# Reading a Nanobody Interface: Worked Problems on a GntR-Family Regulator

The target is a transcriptional regulator of the GntR family from Gammaproteobacteria; the sequence used may be one domain of it. The binder is a nanobody, a single antibody domain that usually grips its target through three loops, CDR1, CDR2 and CDR3. Structures and binding outcomes alike are computed from modelled complexes, not measured.

Target sequence: MTNLTITQIEEKLCAIIADVKRIASNDVSLNANDDFINKYHLTSMDAVSLSVRISEDFGFGFGQEAEDIDGLASFGSLTQLIQKRVA

Starting nanobody: EVQLVESGGGLVQAGGSLRLSCVASGIDVETRILAWYRQPPGNERDWVATILLIWIVYADSVKGRFTVSRDNAKNTLYLQMNSLEPEDTATYYCWDKRNSIWGQGTLVTVSS

Predicted starting complex, target first:
Amino acid sequence: MTNLTITQIEEKLCAIIADVKRIASNDVSLNANDDFINKYHLTSMDAVSLSVRISEDFGFGFGQEAEDIDGLASFGSLTQLIQKRVA
Amino acid sequence: EVQLVESGGGLVQAGGSLRLSCVASGIDVETRILAWYRQPPGNERDWVATILLIWIVYADSVKGRFTVSRDNAKNTLYLQMNSLEPEDTATYYCWDKRNSIWGQGTLVTVSS
Repeated sequence: MTNLTITQIEEKLCAIIADVKRIASNDVSLNANDDFINKYHLTSMDAVSLSVRISEDFGFGFGQEAEDIDGLASFGSLTQLIQKRVA
Repeated sequence: EVQLVESGGGLVQAGGSLRLSCVASGIDVETRILAWYRQPPGNERDWVATILLIWIVYADSVKGRFTVSRDNAKNTLYLQMNSLEPEDTATYYCWDKRNSIWGQGTLVTVSS
């Protein structure tokens, strides 16, 4: 079984955010404390796409637990949530 | 400055309904993680529900009876409480996770 590293999760998330917002991956710049939802102005439609992409790319149902919502507080908390869920 | 002000509490008979409001300033209710908590008399605050964008989750004790919603134009979060039971008696608070800001609370009393 191969575990994803934090860096691999971060790279996948940045690619997902870029795809959801329809911008180039190189245009996404996020540090652990960044509130990416507000930084990139995610809408409700973007949130639907994000939820689907996280669920598909990481292989778990995202968005159904309070912990999932708490993870959305920042880029760093989301990467940690995903690492916990895929472990 | 972030402020949250709850209102709409009162006395209601068991089986009744009540809608609480939380008016926010200094944040956008659509894009912030916001939650409802309640504190029964003499007890700790208990989590009720959390909302962010499309994501809404509820405590098991209120599922199917309580509904969270927003009015983005009024920057207001709502808690619709149906089929109220005496054990729902509490002071209800809204909470902004990012800033760790609580409202002052609104008292709900459910009589049998």

Residues are numbered sequentially along each chain, not by an antibody scheme.

In the starting model, CDR2 does most of the work. Binder W55 lies across target A47, S51, F62, G63, I69 and L72 and hydrogen-bonds to S51. Around it, binder L52 meets target I37, I69 and L72; L53 meets I37 and A47; I54 meets S44, A47 and V48; T50 touches I69; and V57 contacts E65, A66 and I69. Framework residue W47 adds contact with target A66. From CDR1, binder I33 covers target I69, D70 and A73, R32 forms a salt bridge with D35 and a hydrogen bond to N38, and T31 also hydrogen-bonds to N38. From CDR3, binder K97 rests against target D70.

Each problem alters the template, the best design so far. A candidate replaces the template only if its predicted binding is stronger.

## 1. Two loops trimmed

**Problem.** The candidate carries three substitutions: R to S at position 32 and I to G at position 33, both in CDR1, and L to S at position 52 in CDR2. Can the interface spare these larger side chains?

**Solution.** Predicted binding is far weaker, and the template stays. R32 had paired with target D35 and N38, I33 had covered I69, D70 and A73, and L52 had met I37, I69 and L72. The model finds no dependable placement for the replacements. Losing a charge and two apolar side chains together plausibly strips out too much, though the three effects cannot be separated.

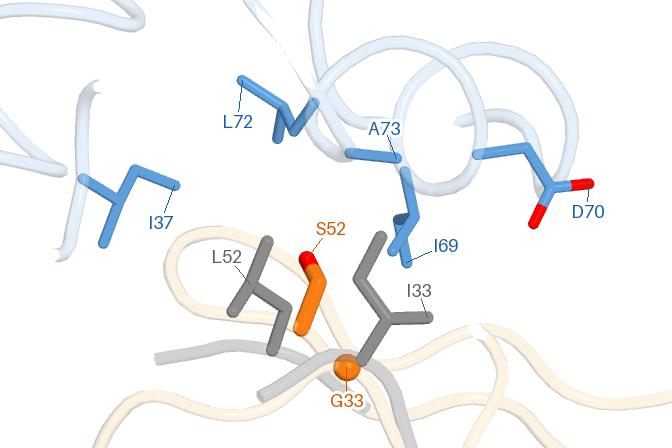
Close-up of L to S at position 52 and I to G at position 33, laid onto the earlier design's pose, with old side chains gray, new ones orange and target I37, I69, D70, L72 and A73 blue. Only one of the repeated predictions is pictured each time, with dashes for its possible hydrogen bonds; the text counts only contacts that most of the models share.

## 2. One aromatic for another

**Problem.** W to F at position 55, in CDR2, is the only substitution. It keeps an aromatic ring but a smaller one. Is that enough?

**Solution.** The substitution is predicted to impair binding, so W55 remains in the template. F55 still covers target A47, S51, G63, I69 and L72, but loses F62 and the hydrogen bond to S51. Neighbouring binder I54 also lets go of target A47, while binder R98 gains a hydrogen bond to the backbone of A73. The smaller ring's reduced reach may explain the cost in this template.

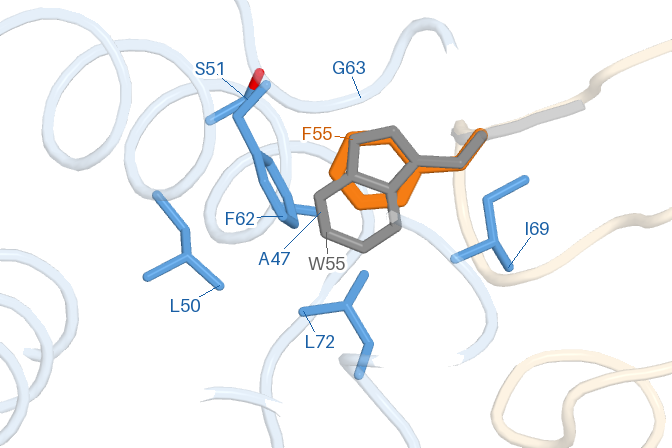
Close-up of W to F at position 55, with target A47, L50, S51, F62, G63, I69 and L72.

## 3. Apolar without the ring

**Problem.** The candidate again changes only position 55, now W to L. Can an apolar side chain without a ring do the job?

**Solution.** The predicted effect is strongly negative, and the template is unchanged. W55 had spanned target A47, S51, F62, G63, I69 and L72, with a hydrogen bond to S51; with L55 the model no longer settles on a reliable pose. Leucine is apolar but lacks the broad, flat aromatic surface, which is a likely reason for the loss.

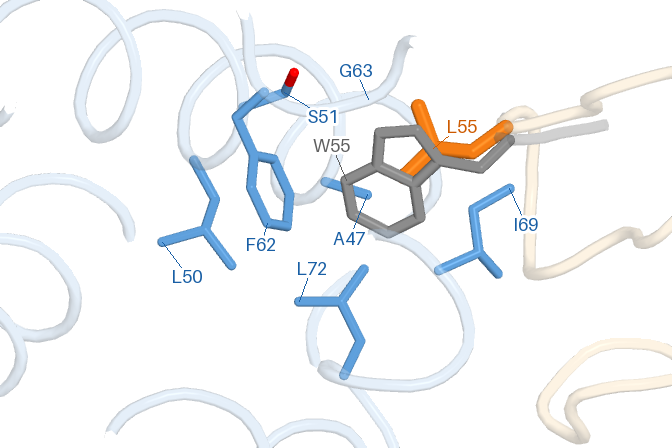
Close-up of W to L at position 55, with target A47, L50, S51, F62, G63, I69 and L72.

## 4. Three changes along CDR2

**Problem.** Three CDR2 substitutions arrive together: L to M at position 52, I to Y at position 54 and W to R at position 55. How does the candidate compare with the template?

**Solution.** It is predicted to be severely damaging and is not carried forward. The template's L52 met target I37, I69 and L72, I54 met S44, A47 and V48, and W55 bridged much of the same apolar surface. None of the new side chains has a trustworthy placement. Putting a charged arginine where an aromatic ring sat is a plausible contributor, but the trio hides each share.

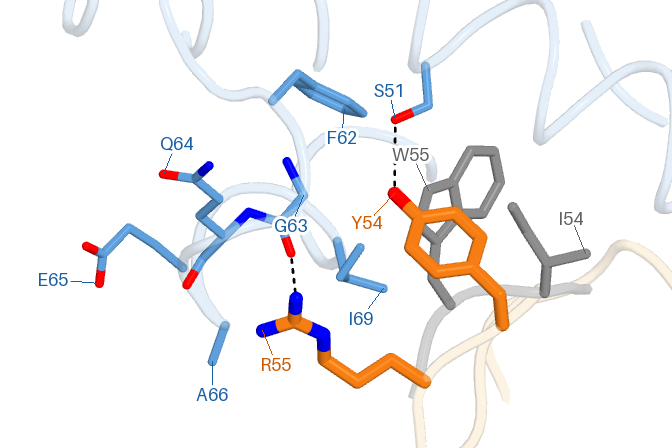
Close-up of W to R at position 55 and I to Y at position 54, with target S51, F62, G63, Q64, E65, A66 and I69.

## 5. A slightly shorter side chain

**Problem.** L to V at position 53, in CDR2, is a single conservative substitution. Both residues are apolar, but valine is smaller. Does the difference matter?

**Solution.** Predicted binding drops sharply, and L53 is kept. In the template this leucine touches target I37 and A47; with V53 no pose can be relied on. Valine's shorter reach may leave this contact poorly filled. The size of the drop is nevertheless surprising for so mild a change, and the contacts alone do not account for it.

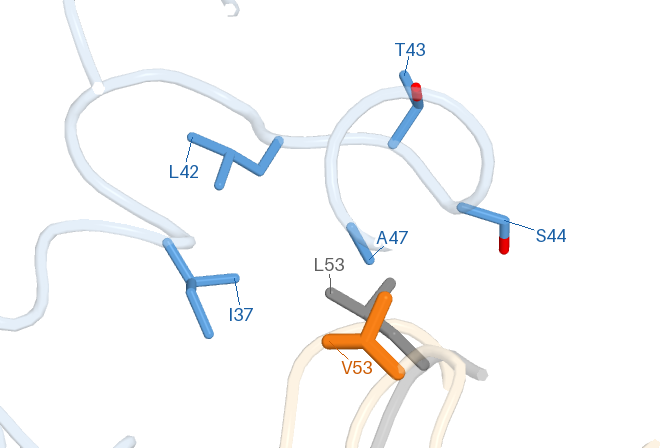
Close-up of L to V at position 53, laid onto the earlier design's pose, with target I37, L42, T43, S44 and A47.

## 6. A new charge in CDR1

**Problem.** This candidate combines I to K at position 33 in CDR1, L to I at position 53 in CDR2 and R to Q at position 98 in CDR3. Does adding one charge while removing another pay off?

**Solution.** The combination is predicted to impair binding; the template stands. K33 gains a salt bridge with target D70 and keeps I69 but gives up A73. I53 keeps I37 and exchanges A47 for S44, while Q98 loses R98's glancing contacts. Elsewhere, binder T31 loses its hydrogen bond to N38, L52 loses I37 and K97 loses D70. The new salt bridge apparently does not repay these combined losses.

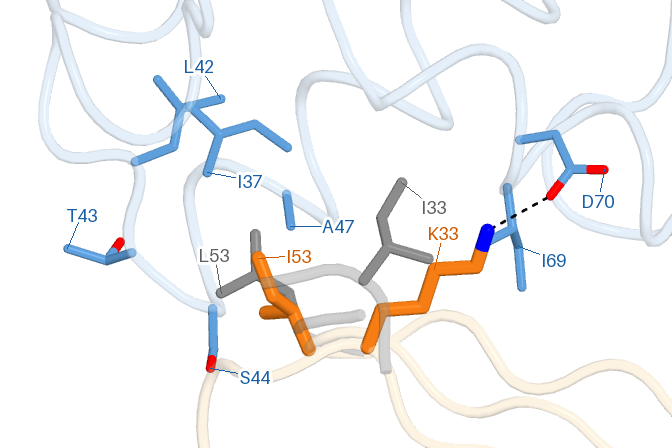
Close-up of L to I at position 53 and I to K at position 33, with target I37, L42, T43, S44, A47, I69 and D70.

## 7. Making CDR2 smaller at its edge

**Problem.** V to A at position 57, late in CDR2, is the sole substitution. It removes apolar bulk. Is that a loss or a relief?

**Solution.** It is predicted to be advantageous, and A57 enters the template. On paper the contact shrinks: V57 touched target E65, A66 and I69, whereas A57 touches only A66. Binder R98 gains a hydrogen bond to the backbone of target A73, but that same bond accompanied a weaker candidate earlier, so it is not a sufficient explanation. The smaller side chain may ease crowding here.

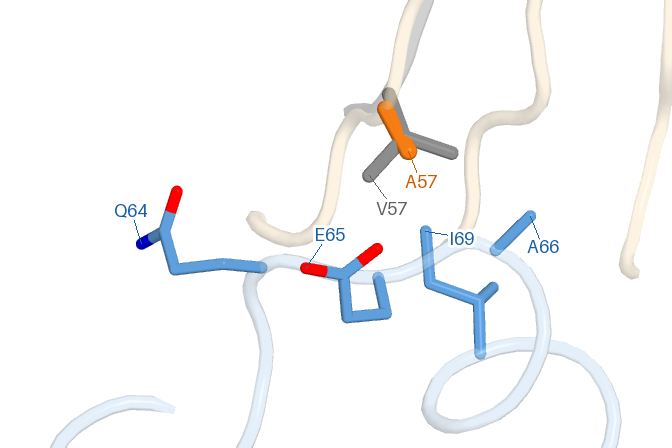
Close-up of V to A at position 57, with target Q64, E65, A66 and I69.

## 8. Swapping small and large

**Problem.** Against the new template, W becomes S at position 55 and A becomes F at position 57, both in CDR2, while R becomes K at position 98 in CDR3. Can an aromatic ring move two positions along?

**Solution.** The predicted effect is strongly negative, and nothing is carried forward. The template's W55 reaches target A47, L50, F62, G63, I69 and L72 and hydrogen-bonds to S51; A57 sits on A66; R98 meets D35 and the backbone of A73. The candidate offers no dependable pose. Small, polar serine cannot replace the ring's apolar surface, a likely but unisolated cause.

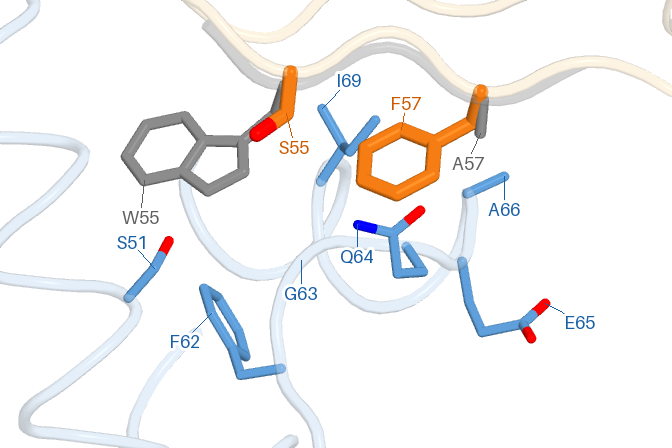
Close-up of W to S at position 55 and A to F at position 57, laid onto the earlier design's pose, with target S51, F62, G63, Q64, E65, A66 and I69.

## 9. Three conservative changes

**Problem.** The substitutions are V to I at position 29 in CDR1, I to V at position 54 in CDR2 and R to K at position 98 in CDR3. Each preserves the broad chemical character. Does binding shift?

**Solution.** The set is predicted to be tolerated, with binding about the same, so the template stays. Position 29 makes no steady target contact before or after. V54 retains target S44 but loses A47 and V48, and K98 loses both of R98's contacts, with D35 and the A73 backbone. Those losses would suggest a cost; the contacts do not explain why none appears.

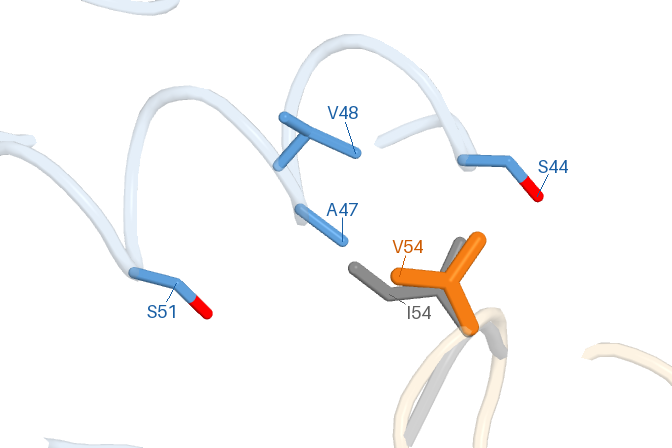
Close-up of I to V at position 54, with target S44, A47, V48 and S51.

## 10. Phenylalanine in a new setting

**Problem.** W to F at position 55 returns as a single substitution, this time beside A57. Does the changed neighbour alter the answer?

**Solution.** Predicted binding is essentially unchanged, and W55 stays in the template. F55 covers target A47, S51, F62, G63, I69 and L72, now including the F62 contact missing from the earlier attempt. The side-chain hydrogen bond to S51 goes, while binder E30 gains one to target S44. Keeping the broad aromatic contact probably helps offset the lost polar one.

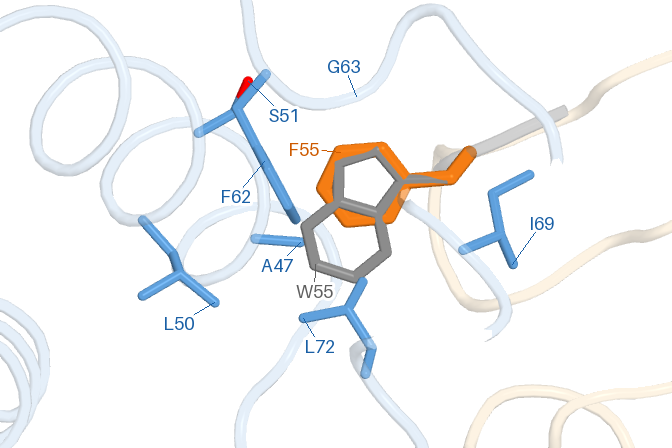
Close-up of W to F at position 55, with target A47, L50, S51, F62, G63, I69 and L72.

## 11. Phenylalanine with company

**Problem.** The candidate joins W to F at position 55 in CDR2 with V to A at position 29 in CDR1 and R to K at position 98 in CDR3. Do the companions make a difference?

**Solution.** The trio is predicted to improve binding, and A29, F55 and K98 all join A57 in the template. F55 again covers target A47, S51, F62, G63, I69 and L72, and binder E30 again hydrogen-bonds to S44. K98 now forms a salt bridge with target D35, replacing R98's contacts there and at A73. Since F55 alone was neutral, the gain probably involves that salt bridge, V to A at position 29, or the combination; position 29 itself touches nothing steadily.

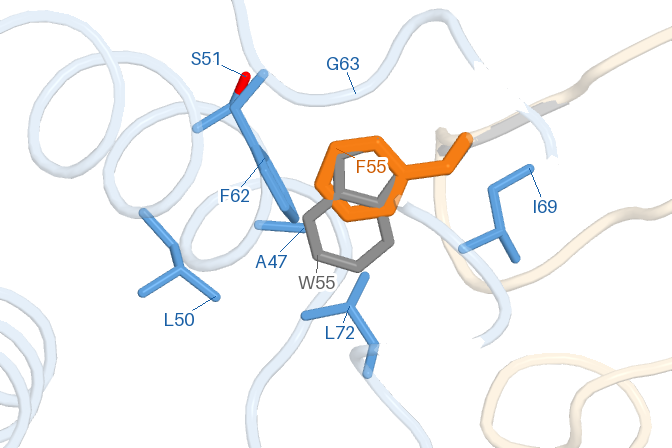
Close-up of W to F at position 55, with target A47, L50, S51, F62, G63, I69 and L72.

## 12. Reshaping around I69

**Problem.** Here E becomes V at position 30 in CDR1, while L becomes I at position 52 and I becomes T at position 56, both in CDR2. What follows?

**Solution.** Predicted binding is far weaker; the template is retained. V30 loses the hydrogen bond to target S44. I52 keeps I37 and L72 but not I69, and T56 only grazes I69, having lost I56's slight touch on Q64. Binder I33 and T50 also come away from I69. This shared retreat from an apolar target residue is a reasonable explanation, though no single substitution can be blamed.

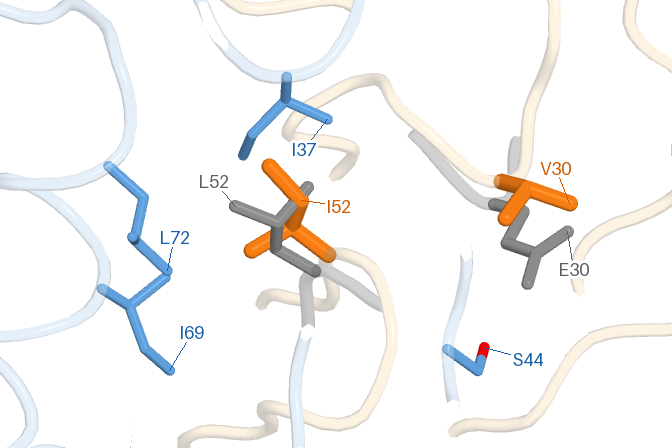
Close-up of L to I at position 52 and E to V at position 30, with target I37, S44, I69 and L72.

## 13. A negative charge in CDR2

**Problem.** Three CDR2 positions change: T to D at 50, I to L at 54 and F to I at 55. Can the loop absorb an acid and the loss of a ring?

**Solution.** The combination is predicted to be severely damaging and is dropped. T50 had touched target I69, I54 had met S44 and A47, and F55 had covered A47, S51, F62, G63, I69 and L72. No reliable pose remains. Losing aromatic surface at position 55 is a plausible factor, but the added charge may matter too.

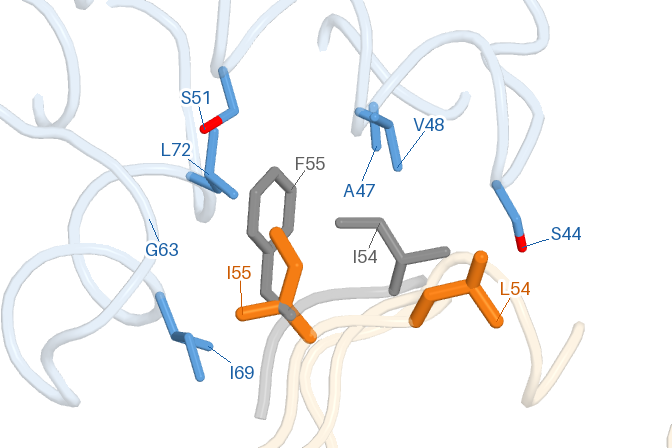
Close-up of F to I at position 55 and I to L at position 54, with target S44, A47, V48, S51, G63, I69 and L72.

## 14. More bulk at position 53

**Problem.** L to F at position 53, in CDR2, is tested alone. Does a larger apolar side chain grip better?

**Solution.** The predicted effect is negative, and L53 remains. F53 keeps the leucine's contacts with target I37, T43 and A47 and adds S44, while binder K97 gains A73. But binder E30 loses its hydrogen bond to S44, and L52 loses I37 and I69. The bulkier ring may gain local contact at its neighbours' expense.

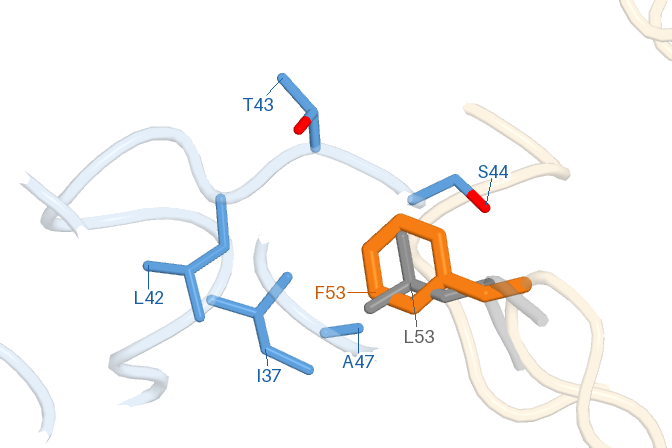
Close-up of L to F at position 53, with target I37, L42, T43, S44 and A47.

## 15. No side chain at position 53

**Problem.** L to G at position 53 goes the other way, removing the side chain altogether. How much depends on it?

**Solution.** A great deal, by prediction: binding is far weaker, and the template holds. L53 had met target I37, T43 and A47, and the model gives G53 no settled position. Glycine offers no side chain to fill that apolar contact, which is the simplest reading.

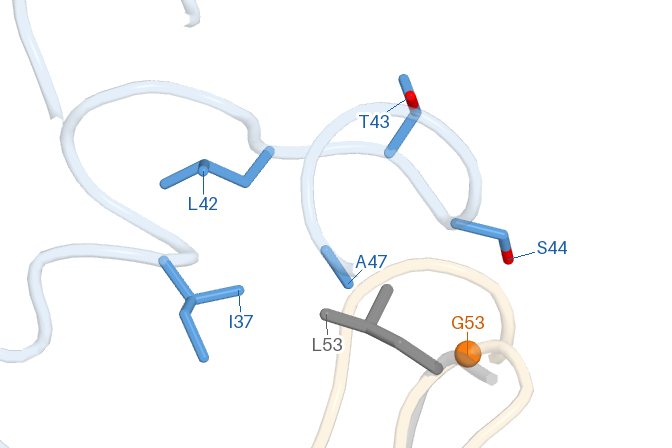
Close-up of L to G at position 53, with target I37, L42, T43, S44 and A47.

## 16. Three positions across two loops

**Problem.** The candidate has L to V at position 52 and I to Q at position 54 in CDR2, plus K to V at position 97 in CDR3. Is the mixture acceptable?

**Solution.** It is predicted to impair binding severely, so the template does not change. L52 had met target I37, I69 and L72, I54 had met S44 and A47, and K97 had rested against D70. The replacements have no dependable pose. Valine removes the positive charge facing acidic D70, one likely penalty among three entangled changes.

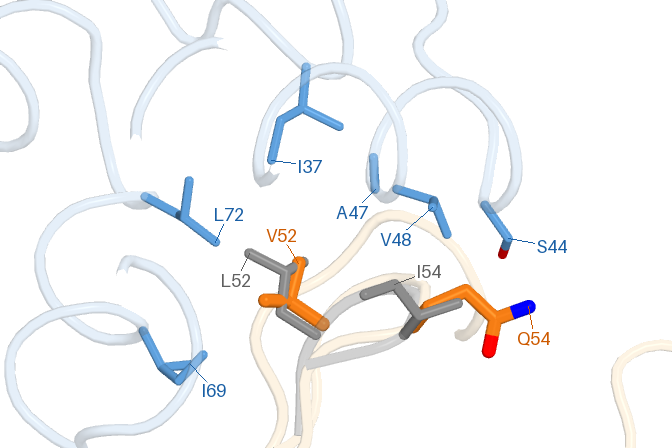
Close-up of L to V at position 52 and I to Q at position 54, with target I37, S44, A47, V48, I69 and L72.

## 17. A hydroxyl on the ring

**Problem.** F to Y at position 55 and T to S at position 50, both in CDR2, are paired with I to L at position 33 in CDR1. Does a more polar ring help?

**Solution.** Predicted binding is far weaker, and the template stays. Y55 gains hydrogen bonds to target S51 and the A47 backbone while keeping most of the ring's contacts. However, L33 retains only I69, losing D70 and A73, and S50 merely grazes I69. Binder W47 also loses A66, and K97 loses D70. The added polar bonds evidently do not compensate, but tyrosine itself is not isolated as the fault.

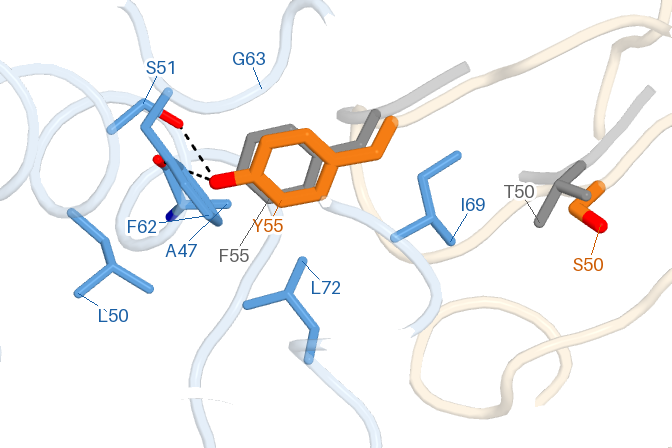
Close-up of F to Y at position 55 and T to S at position 50, with target A47, L50, S51, F62, G63, I69 and L72.

## 18. A polar side chain at position 53

**Problem.** L to N at position 53, in CDR2, swaps an apolar side chain for a polar amide. Could it find a polar partner?

**Solution.** None is seen: the substitution is predicted to be severely damaging, and L53 is kept. The leucine's contacts with target I37, T43 and A47 give way to a model without a dependable pose. A polar amide is probably a poor match for apolar I37 and A47.

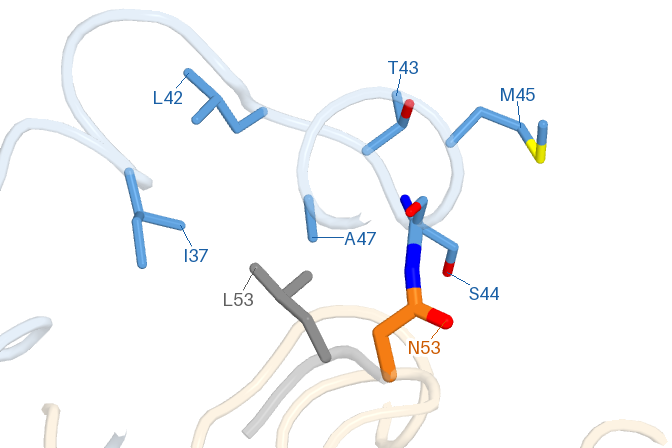
Close-up of L to N at position 53, with target I37, L42, T43, S44, M45 and A47.

## 19. Small in CDR1, large in CDR2

**Problem.** I to A at position 33 in CDR1 joins L to Y at position 52 and I to R at position 56 in CDR2. Can added bulk in one loop cover for its loss in another?

**Solution.** The predicted effect is strongly negative, and the template is unchanged. Y52 keeps L52's contacts with target I37, I69 and L72, but A33 loses all of I33's with I69, D70 and A73. R56 only brushes I69. Binder T31 also loses I37, and K97 loses D70. Alanine's short side chain probably leaves the CDR1 contact empty, although the trio prevents firm attribution.

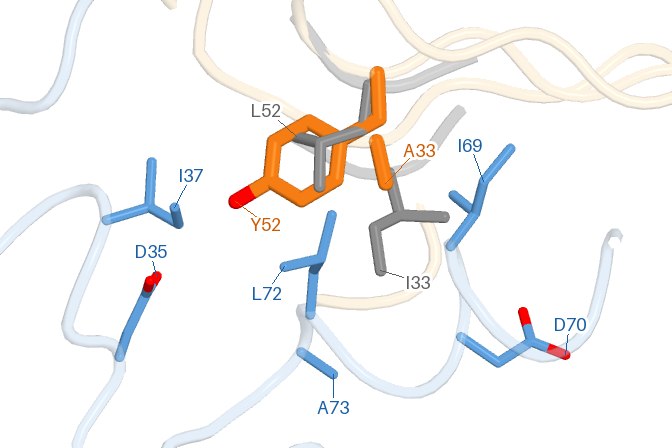
Close-up of L to Y at position 52 and I to A at position 33, with target D35, I37, I69, D70, L72 and A73.

## The best design and what this target wants

The best design is the template set in problem 11. It differs from the start by V to A at position 29, W to F at 55, V to A at 57 and R to K at 98, and its predicted binding is far stronger than the starting design's.

Final nanobody: EVQLVESGGGLVQAGGSLRLSCVASGIDAETRILAWYRQPPGNERDWVATILLIFIAYADSVKGRFTVSRDNAKNTLYLQMNSLEPEDTATYYCWDKKNSIWGQGTLVTVSS

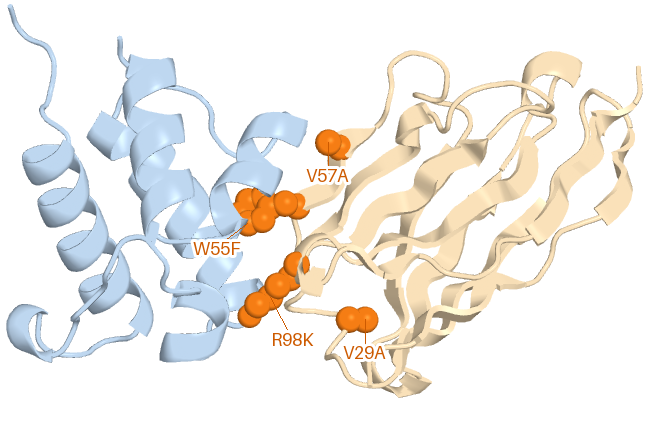
The whole final complex, with the target pale blue, the binder pale orange and the side chains that differ from the start shown as orange spheres.

The predictions favor a mostly apolar CDR2 set against the target's I37, A47, I69 and L72, with charged and polar contacts around it. Position 53 gives the clearest lesson: leucine is favored, since valine, glycine, asparagine and phenylalanine each weaken predicted binding alone. Position 55 wants a broad aromatic ring. Phenylalanine matches tryptophan once position 57 is alanine, while leucine alone fails badly; tyrosine remains unresolved.

At position 57, small alanine is favored over valine. Leucine at 52 and isoleucine at 33 look worth keeping, but their replacements were always tested in groups. Isoleucine at 54 seems less strict, since valine was tolerated in company.

Around the edge, the predictions favor lysine at 97 near target D70 and a basic residue at 98 near D35, with E30 and T31 reaching S44 and N38. Support for these is mostly indirect. What to avoid is clearest at positions 53 and 55: trimming or polar replacement at the first, and loss of the ring at the second. A new polar bond should not be assumed to repay lost apolar contact.